# Shaping a nanobody interface with MecI

The target is the methicillin resistance regulatory protein MecI.

Target sequence: MMEKYQLTPVEHELMEIIWKLGQGTVRDVIACLHPTRHLAYTSVSTILRILQQKNILKAVKAGKQHIYQPLLSKETYAAHSVKNMVKQVFAGDSVNLVAYLVNKNDLSLDDIQAIQTLLESKKKELGK

Starting nanobody, numbered sequentially along its chain: EVQLVESGGGLVQAGGSLRLSCVASGITFGNNALAWYRQPPGNERDWVATIIPSGTLYADSVKGRFTVSRDNAKNTLYLQMNSLEPEDTATYYCWDHDNKIWGQGTLVTVSS

Co-folded model of the target and the binder:
Amino acid sequence: MMEKYQLTPVEHELMEIIWKLGQGTVRDVIACLHPTRHLAYTSVSTILRILQQKNILKAVKAGKQHIYQPLLSKETYAAHSVKNMVKQVFAGDSVNLVAYLVNKNDLSLDDIQAIQTLLESKKKELGK
Amino acid sequence: EVQLVESGGGLVQAGGSLRLSCVASGITFGNNALAWYRQPPGNERDWVATIIPSGTLYADSVKGRFTVSRDNAKNTLYLQMNSLEPEDTATYYCWDHDNKIWGQGTLVTVSS
């Protein structure tokens, strides 16, 4: 189990803000929280420091403040999250995930055709 | 009395432009984190744009069309809205994050 790629809901919320900012101080992150979201400065500061200790963020000094920069990209996080979901919910079979999405979503004919085109493109790429 | 007052809303045809203003009284914006939100009819308030000392951020739906700016000498936050679409129809609200204060809102209606 790769703990580096598993974020709690609050950690994920803060990472989404940092990914949008590119980098930020604790104050920058707090400023981007939804108005109904209530997180204390000390809570945000502590969580960002924990993420830095886990090598998910790095911290760079700028005067008396730390600027946090992501080491874990959103793309890498998303890729591992999908793999974990396939393992835990879909018996390790990615085809089961795809089947679920196709059968349970209200996909239009245009959506289906777009998916077909994507699959054909990928098939050609893999069959070089 | 502390209040934020938005202005500049109105009816505009699709493809048009509007500039919204939010003037603070009773406080100064200074280096406060400021934002625009919008509430489409019958829906929740959605984030539009944020301006902080380190930069600006935009919702994907408005990026490239809207520009947030501030004029601290006039104690005013602005939202320049270009290439307006019917989906931009909403009441637009100013938010001062540091003081936890909303404005009263200004209605923008975009017709086709």
């Amino acid at each position: 189990m790769m703990e580096k790629y598993q974020l709690t809901p609050v950690e994920h919320e803060l990472m989404e803000i940092i990914w949008k900012l590119g980098q930020g101080t604790v104050r920058d992150v707090i400023a981007c929280l939804h108005p109904t979201r209530h997180l204390a400065y000390t809570s945000v500061s502590t969580i960002l420091r924990i993420l830095q200790q886990k090598n998910i963020l790095k911290a760079v000094k700028a005067g008396k403040q730390h600027i946090y920069q992501p080491l874990l990209s959103k793309e890498t996080y998303a890729a591992h999250s999908v793999k974990n979901m396939v393992k835990q919910v879909f018996a390790g079979d990615s085809v089961n995930l795809v089947a679920y999405l196709v059968n349970k979503n209200d996909l239009s004919l245009d959506d289906i055709q777009a998916i077909q085109t994507l699959l054909e493109s990928k098939k050609k790429e893999l069959g070089k | 009395e502390v209040q934020l007052v938005e202005s500049g809303g109105g009816l505009v045809q699709a493809g048009g432009s509007l500039r919204l203003s939010c003037v603070a009284s009773g406080i100064t914006f200074g280096n406060n984190a400021l934002a625009w939100y919008r509430q489409p009819p019958g829906n929740e308030r959605d984030w539009v744009a944020t301006i902080i000392p380190s930069g600006t951020l935009y919702a994907d739906s408005v990026k490239g069309r809207f520009t947030v700016s501030r004029d601290n000498a006039k104690n005013t936050l602005y939202l320049q809205m270009n290439s307006l679409e019917p989906e931009d129809t909403a009441t637009y609200y100013c938010w001062d994050h540091d003081n936890k204060i909303w404005g009263q809102g200004t209605l923008v209606t975009v017709s086709s």

Every structure and effect on binding described here comes from computation, not from experiment.

## CDR2 and its neighbouring loops

The first mutant, L57M+D98I, ranks far lower than the starting design. Originally, L57 in the binder's CDR2 rests against target K20, L21 and C32, while D98 in CDR3 forms a salt bridge with target R27. The mutant has no reliable modelled pose. Methionine is more flexible than leucine and isoleucine cannot pair with arginine, so either swap could be responsible. The starting sequence remains the working design.

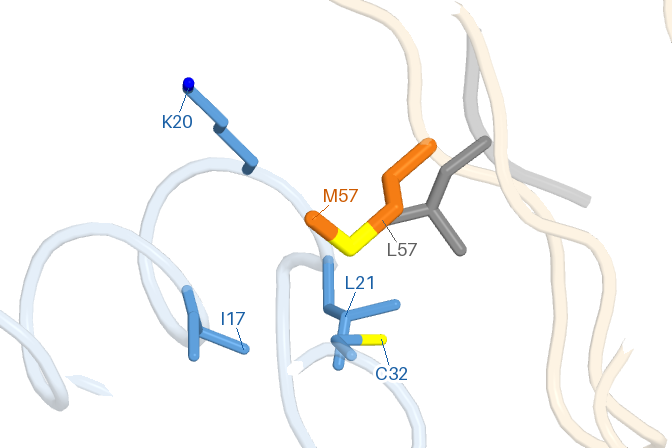
L57M beside target I17, K20, L21 and C32, with the old side chain in gray, the new one in orange and target residues in blue. In every panel, a dashed line is a polar contact in that particular model; some don't hold up in repeat predictions, and the text doesn't count them.

With T50F+S54K, both in CDR2, the nanobody is predicted to bind far worse. Binder T50 only grazes target A31, and S54 hydrogen-bonds to target D28. Lysine might seem a natural partner for that aspartate, yet no convincing complex emerges. Both new side chains are much larger than the old ones, which suggests crowding.

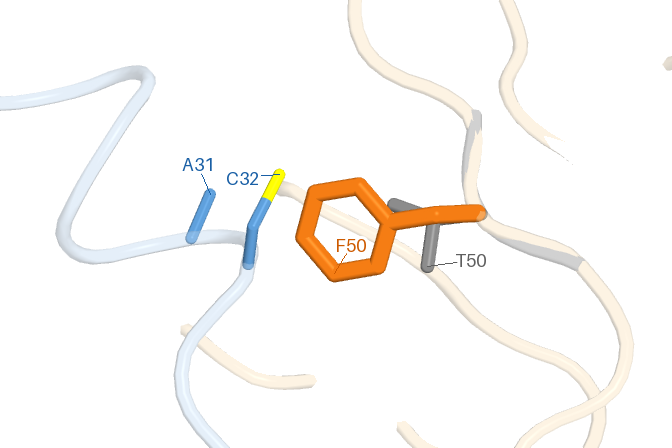
T50F, overlaid on the working design's pose, with target A31 and C32.

N32Y+L57I ranks higher and becomes the working design. In CDR1, N32 hardly reaches target R27, whereas tyrosine lies against target R27 and A31 and hydrogen-bonds to D28. Binder I57 keeps leucine's contacts with target K20, L21 and C32. Elsewhere, framework D60 gains a salt bridge to target K20, while binder S54 and D98 lose their bonds to target D28 and R27. The gains apparently outweigh the losses, although neither swap can be credited alone.

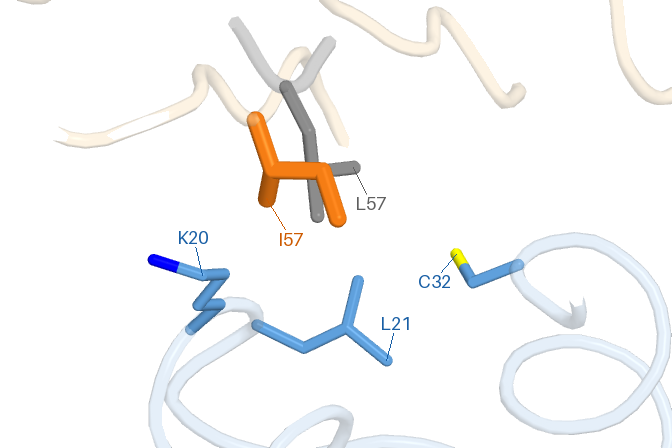
L57I with target K20, L21 and C32.

Under S54G+I57H, the modelled interface deteriorates. Glycine gives up the faint contact that S54 retains with target D28. Histidine reaches target L21 but not K20 or C32, and binder D60 and A33 lose their hold on target K20 and A31, respectively. A flat, polar ring probably fits this largely nonpolar patch less well than isoleucine.

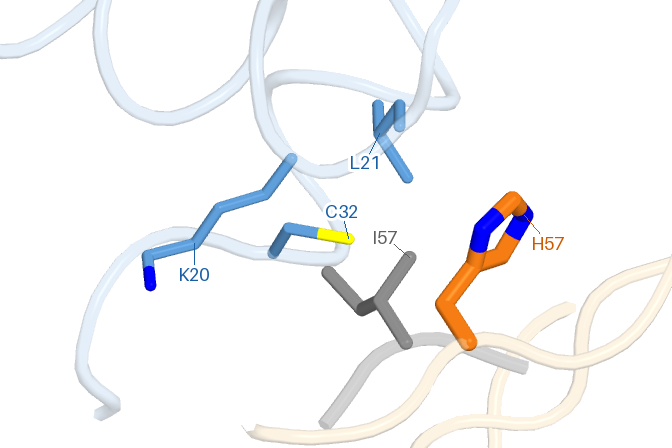
I57H with target K20, L21 and C32.

## CDR1, CDR3 and the surface around target A31

Y32L+H97E ranks far below the working design. Leucine lacks the hydroxyl with which Y32 can bond to target D28. In CDR3, glutamate replaces a histidine that sits against target I30 and A31 and hydrogen-bonds to the I30 backbone. The mutant cannot be placed with confidence, so the cause is uncertain, but a carboxylate is a plausible mismatch for those nonpolar side chains.

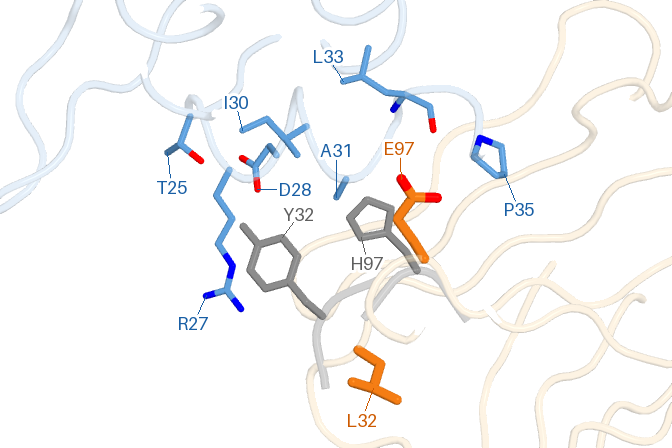
Y32L+H97E, overlaid on the working design's pose, with target residues including R27, D28, I30 and A31.

The CDR1 mutant Y32G+A33G is predicted to bind better, and both swaps are carried forward. The tyrosine's contacts with target R27 and D28 disappear, and each glycine merely brushes target A31, against which both old side chains rest. The gain lies in CDR2, where I52 now reaches target C32. Trimming CDR1, or freeing its backbone, may let the neighbouring loop settle closer. Even a side chain with attractive contacts can be dispensable.

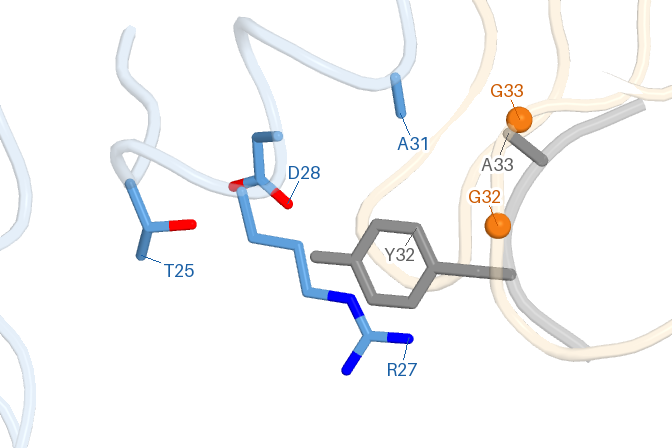
Y32G+A33G with target T25, R27, D28 and A31.

S54H+W95E makes the modelled interface deteriorate sharply. In the working design, W95 of CDR3 lies against target P35, and S54 is at the edge of contact with target D28. No dependable pose is found for the mutant. Aromatic faces pair well with proline rings, so trading tryptophan for a charged group is a likely cost, though histidine at 54 may contribute.

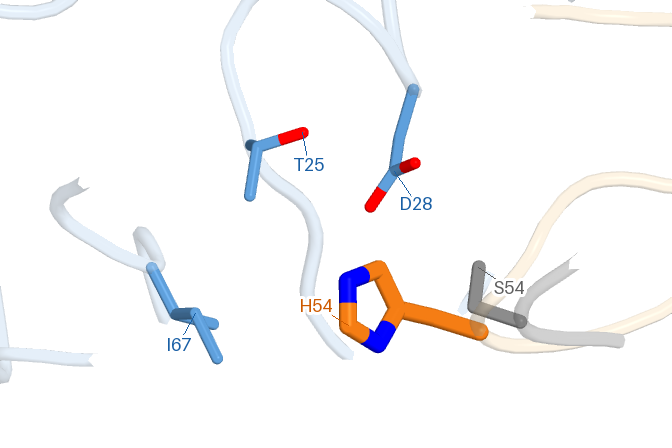
S54H with target T25, D28 and I67.

I52Y+H97M ranks far lower. Binder I52 fits against target D28 and C32, where a tyrosine may be too large. Methionine at 97 could offer a nonpolar surface to target I30 and A31, but it cannot reproduce histidine's side-chain hydrogen bonding. With no trustworthy pose for the mutant, both explanations remain open.

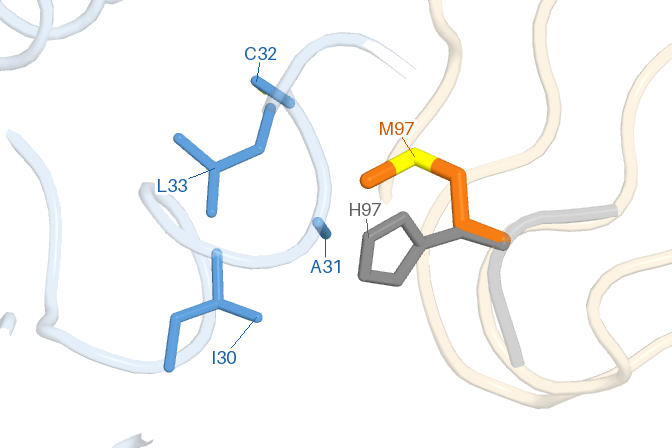
H97M, overlaid on the working design's pose, with target I30, A31, C32 and L33.

Predicted binding is far worse for G33A+I57A. Restoring alanine at binder position 33 recovers packing against target A31, but A57 reaches only target L21, leaving K20 and C32. Binder I52 also loses target C32. The recovered CDR1 contact seems a poor exchange for CDR2's coverage of that cysteine.

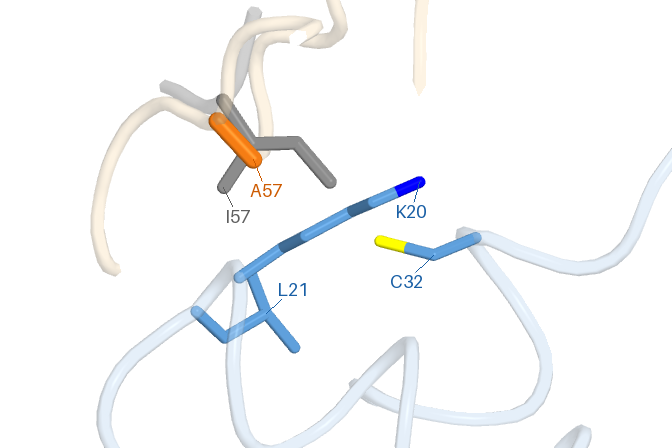
I57A with target K20, L21 and C32.

F29L+G32N leaves the ranking essentially unchanged and is not adopted. Neither phenylalanine nor leucine at CDR1 position 29 makes a lasting target contact, and N32, like glycine, only skims target A31. Further away, framework Y37 gains contact with target H34, while binder H97 loses its hydrogen bond to the target I30 backbone. These shifts may roughly cancel.

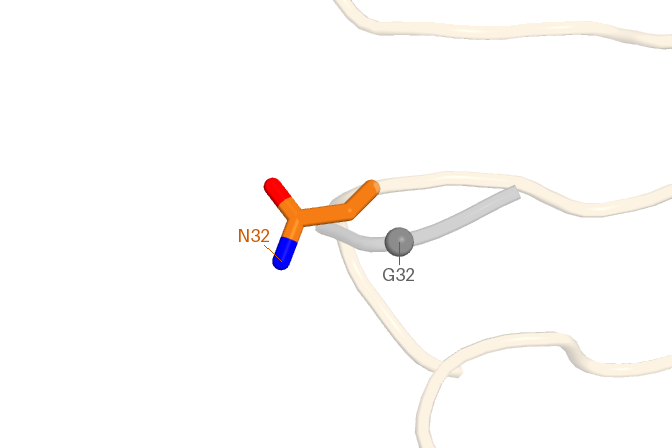
G32N, with no target residue near enough to be drawn.

## CDR2 beside target L21, D28 and C32

With F29L+I52V, the modelled interface improves, and this mutant becomes the working design. Binder L29 still makes no steady contact. V52, although smaller than isoleucine, keeps target D28 and C32 and adds L21. Nearby, binder T50 now meets target C32, and S54 hydrogen-bonds to the target Q23 backbone as well as to D28.

Binder Y37 again gains target H34 and H97 again loses its backbone bond, so those shifts may follow F29L. Because they bring no net benefit in the previous mutant, I52V is the likelier source of improvement, perhaps by letting CDR2 sit more snugly. It is not tested alone, however.

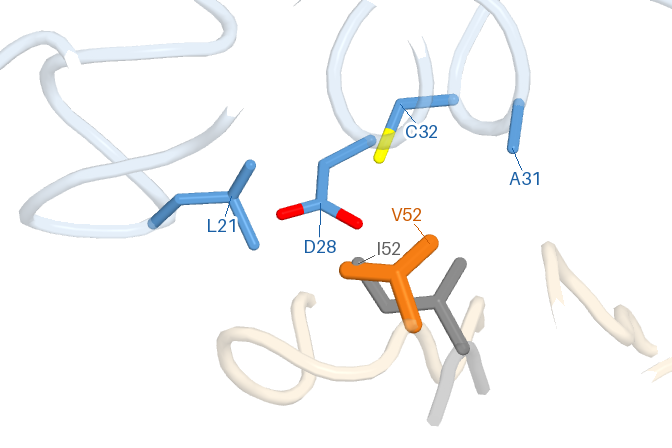
I52V with target L21, D28, A31 and C32.

S54E+I57K ranks far lower than this new working design. Glutamate replaces a serine bonded to the acidic target D28, and lysine replaces an isoleucine lying against the basic target K20. The mutant yields no credible pose. Each swap would bring like charges together in the old arrangement, so repulsion is a reasonable inference, along with lost hydrogen bonds and packing.

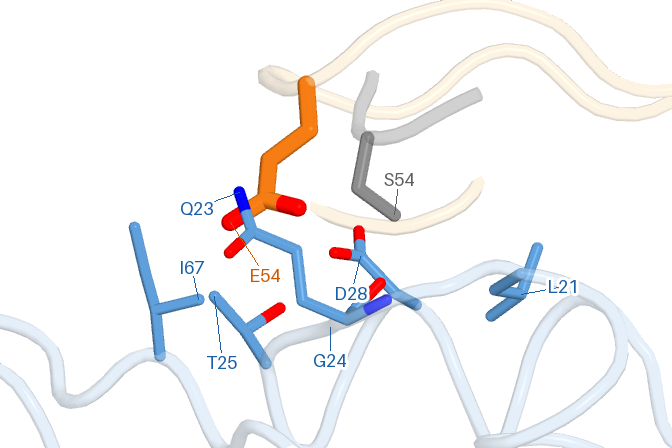
S54E with target L21, Q23, G24, T25, D28 and I67.

The pair V52I+I57S is predicted to bind much worse. Binder I52 touches target L21 and D28 but not C32, and the small, polar S57 scarcely reaches target K20 and L21. Binder Y37 also loses target H34, S54 its bond to target Q23, and D60 its salt bridge. Since isoleucine at 52 serves in earlier working designs, serine at 57 probably accounts for much of the drop.

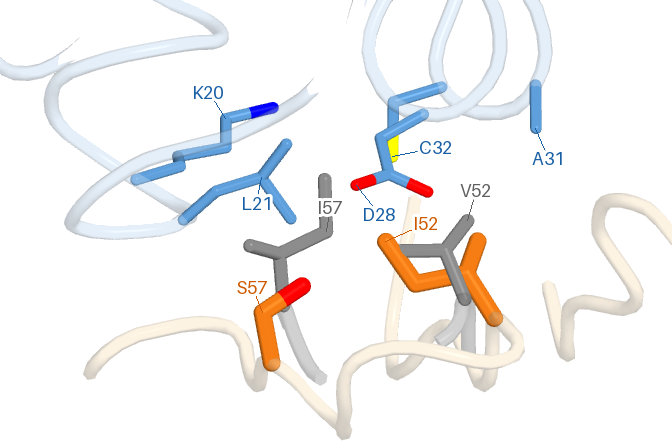
V52I+I57S with target K20, L21, D28, A31 and C32.

## The three CDRs along target D28 to P35

For G32I+W95V, the modelled interface deteriorates greatly. The added bulk at binder position 32 finds no stable partner, and valine at 95 is barely in reach of target P35. Binder H97 picks up contact with that proline, but V52 loses target C32 and D60 loses target K20. As with W95E, the result suggests that the broad tryptophan ring matters, and here a smaller nonpolar group appears to be no substitute.

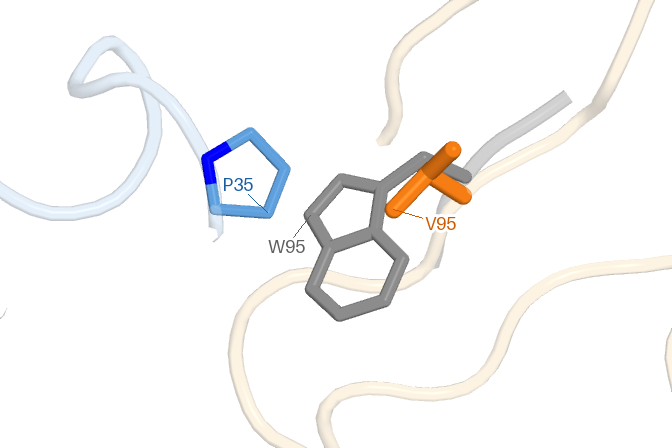
W95V with target P35.

G32N+G33L falls far below the working design in rank. Both glycines lie just within reach of target A31, and after the swaps no pose is modelled with confidence. Asparagine at binder position 32 is tolerated in earlier designs, so suspicion falls on leucine at 33, which may crowd the target helix.

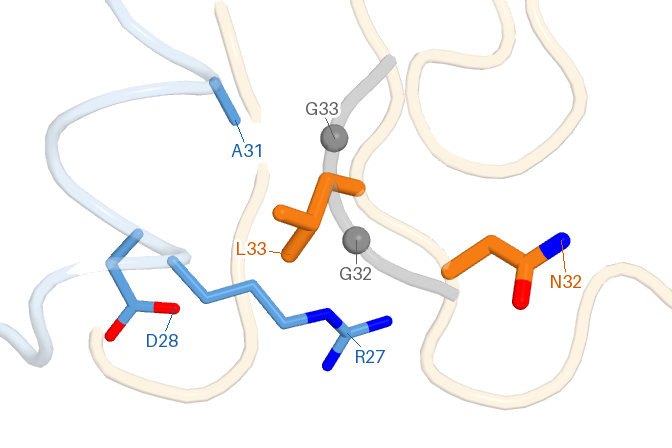
G32N+G33L with target R27, D28 and A31.

S54D+I57V is predicted to bind worse. Aspartate at 54 still touches target D28, but it puts a negative charge beside another in place of serine's hydrogen bonds. Valine at 57 holds target K20 and L21 but falls short of C32, which binder V52 also loses. Repulsion and reduced packing could both contribute, and the working design stays as it is.

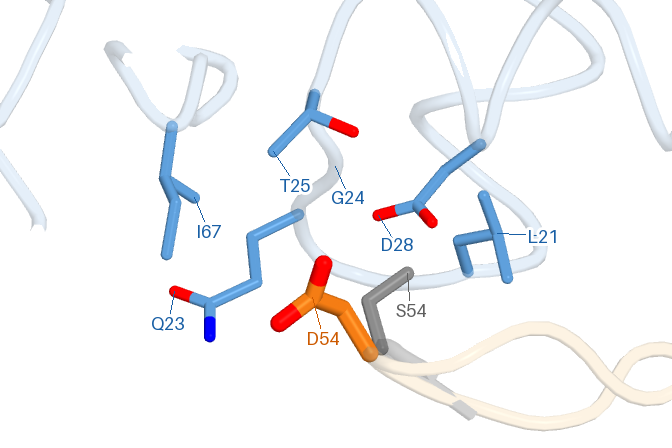
S54D with target L21, Q23, G24, T25, D28 and I67.

## The whole interface

The best design is the one reached with F29L+I52V. Relative to the start it carries F29L+N32G+A33G+I52V+L57I and ranks far higher, although its interface is predicted with only moderate confidence.

Final sequence: EVQLVESGGGLVQAGGSLRLSCVASGITLGNGGLAWYRQPPGNERDWVATIVPSGTIYADSVKGRFTVSRDNAKNTLYLQMNSLEPEDTATYYCWDHDNKIWGQGTLVTVSS

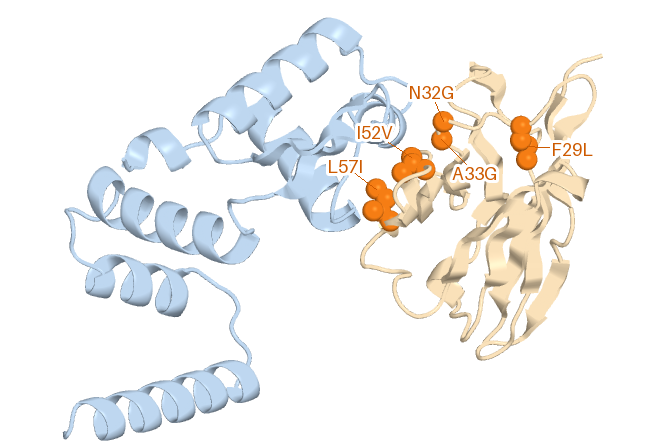
The final complex, with MecI in pale blue, the nanobody in pale orange and the side chains that differ from the start as orange spheres.

The predictions favor compact, branched side chains in CDR2 over the target patch of K20, L21 and C32. Binder I57 spans it, supported by V52 and T50, while framework D60 pairs with target K20. At the patch's polar edge they favor a small, neutral hydrogen-bonding residue, S54, facing target D28 and the Q23 backbone.

Around target P35, the models favor aromatic rings: binder W95, together with framework Y37 and W102, neither of which is varied here. Binder H97 covers target I30 and A31. In CDR1, the glycine pair at 32 and 33 does well despite little direct contact, although position 32 also accepts asparagine.

Because every mutant carries two swaps, the cautions are inferences. The predictions argue against shortening binder position 57 or making it polar, adding bulk at 33, 50 or 52, placing a large or charged side chain at 54, and giving up the rings at 95 and 97.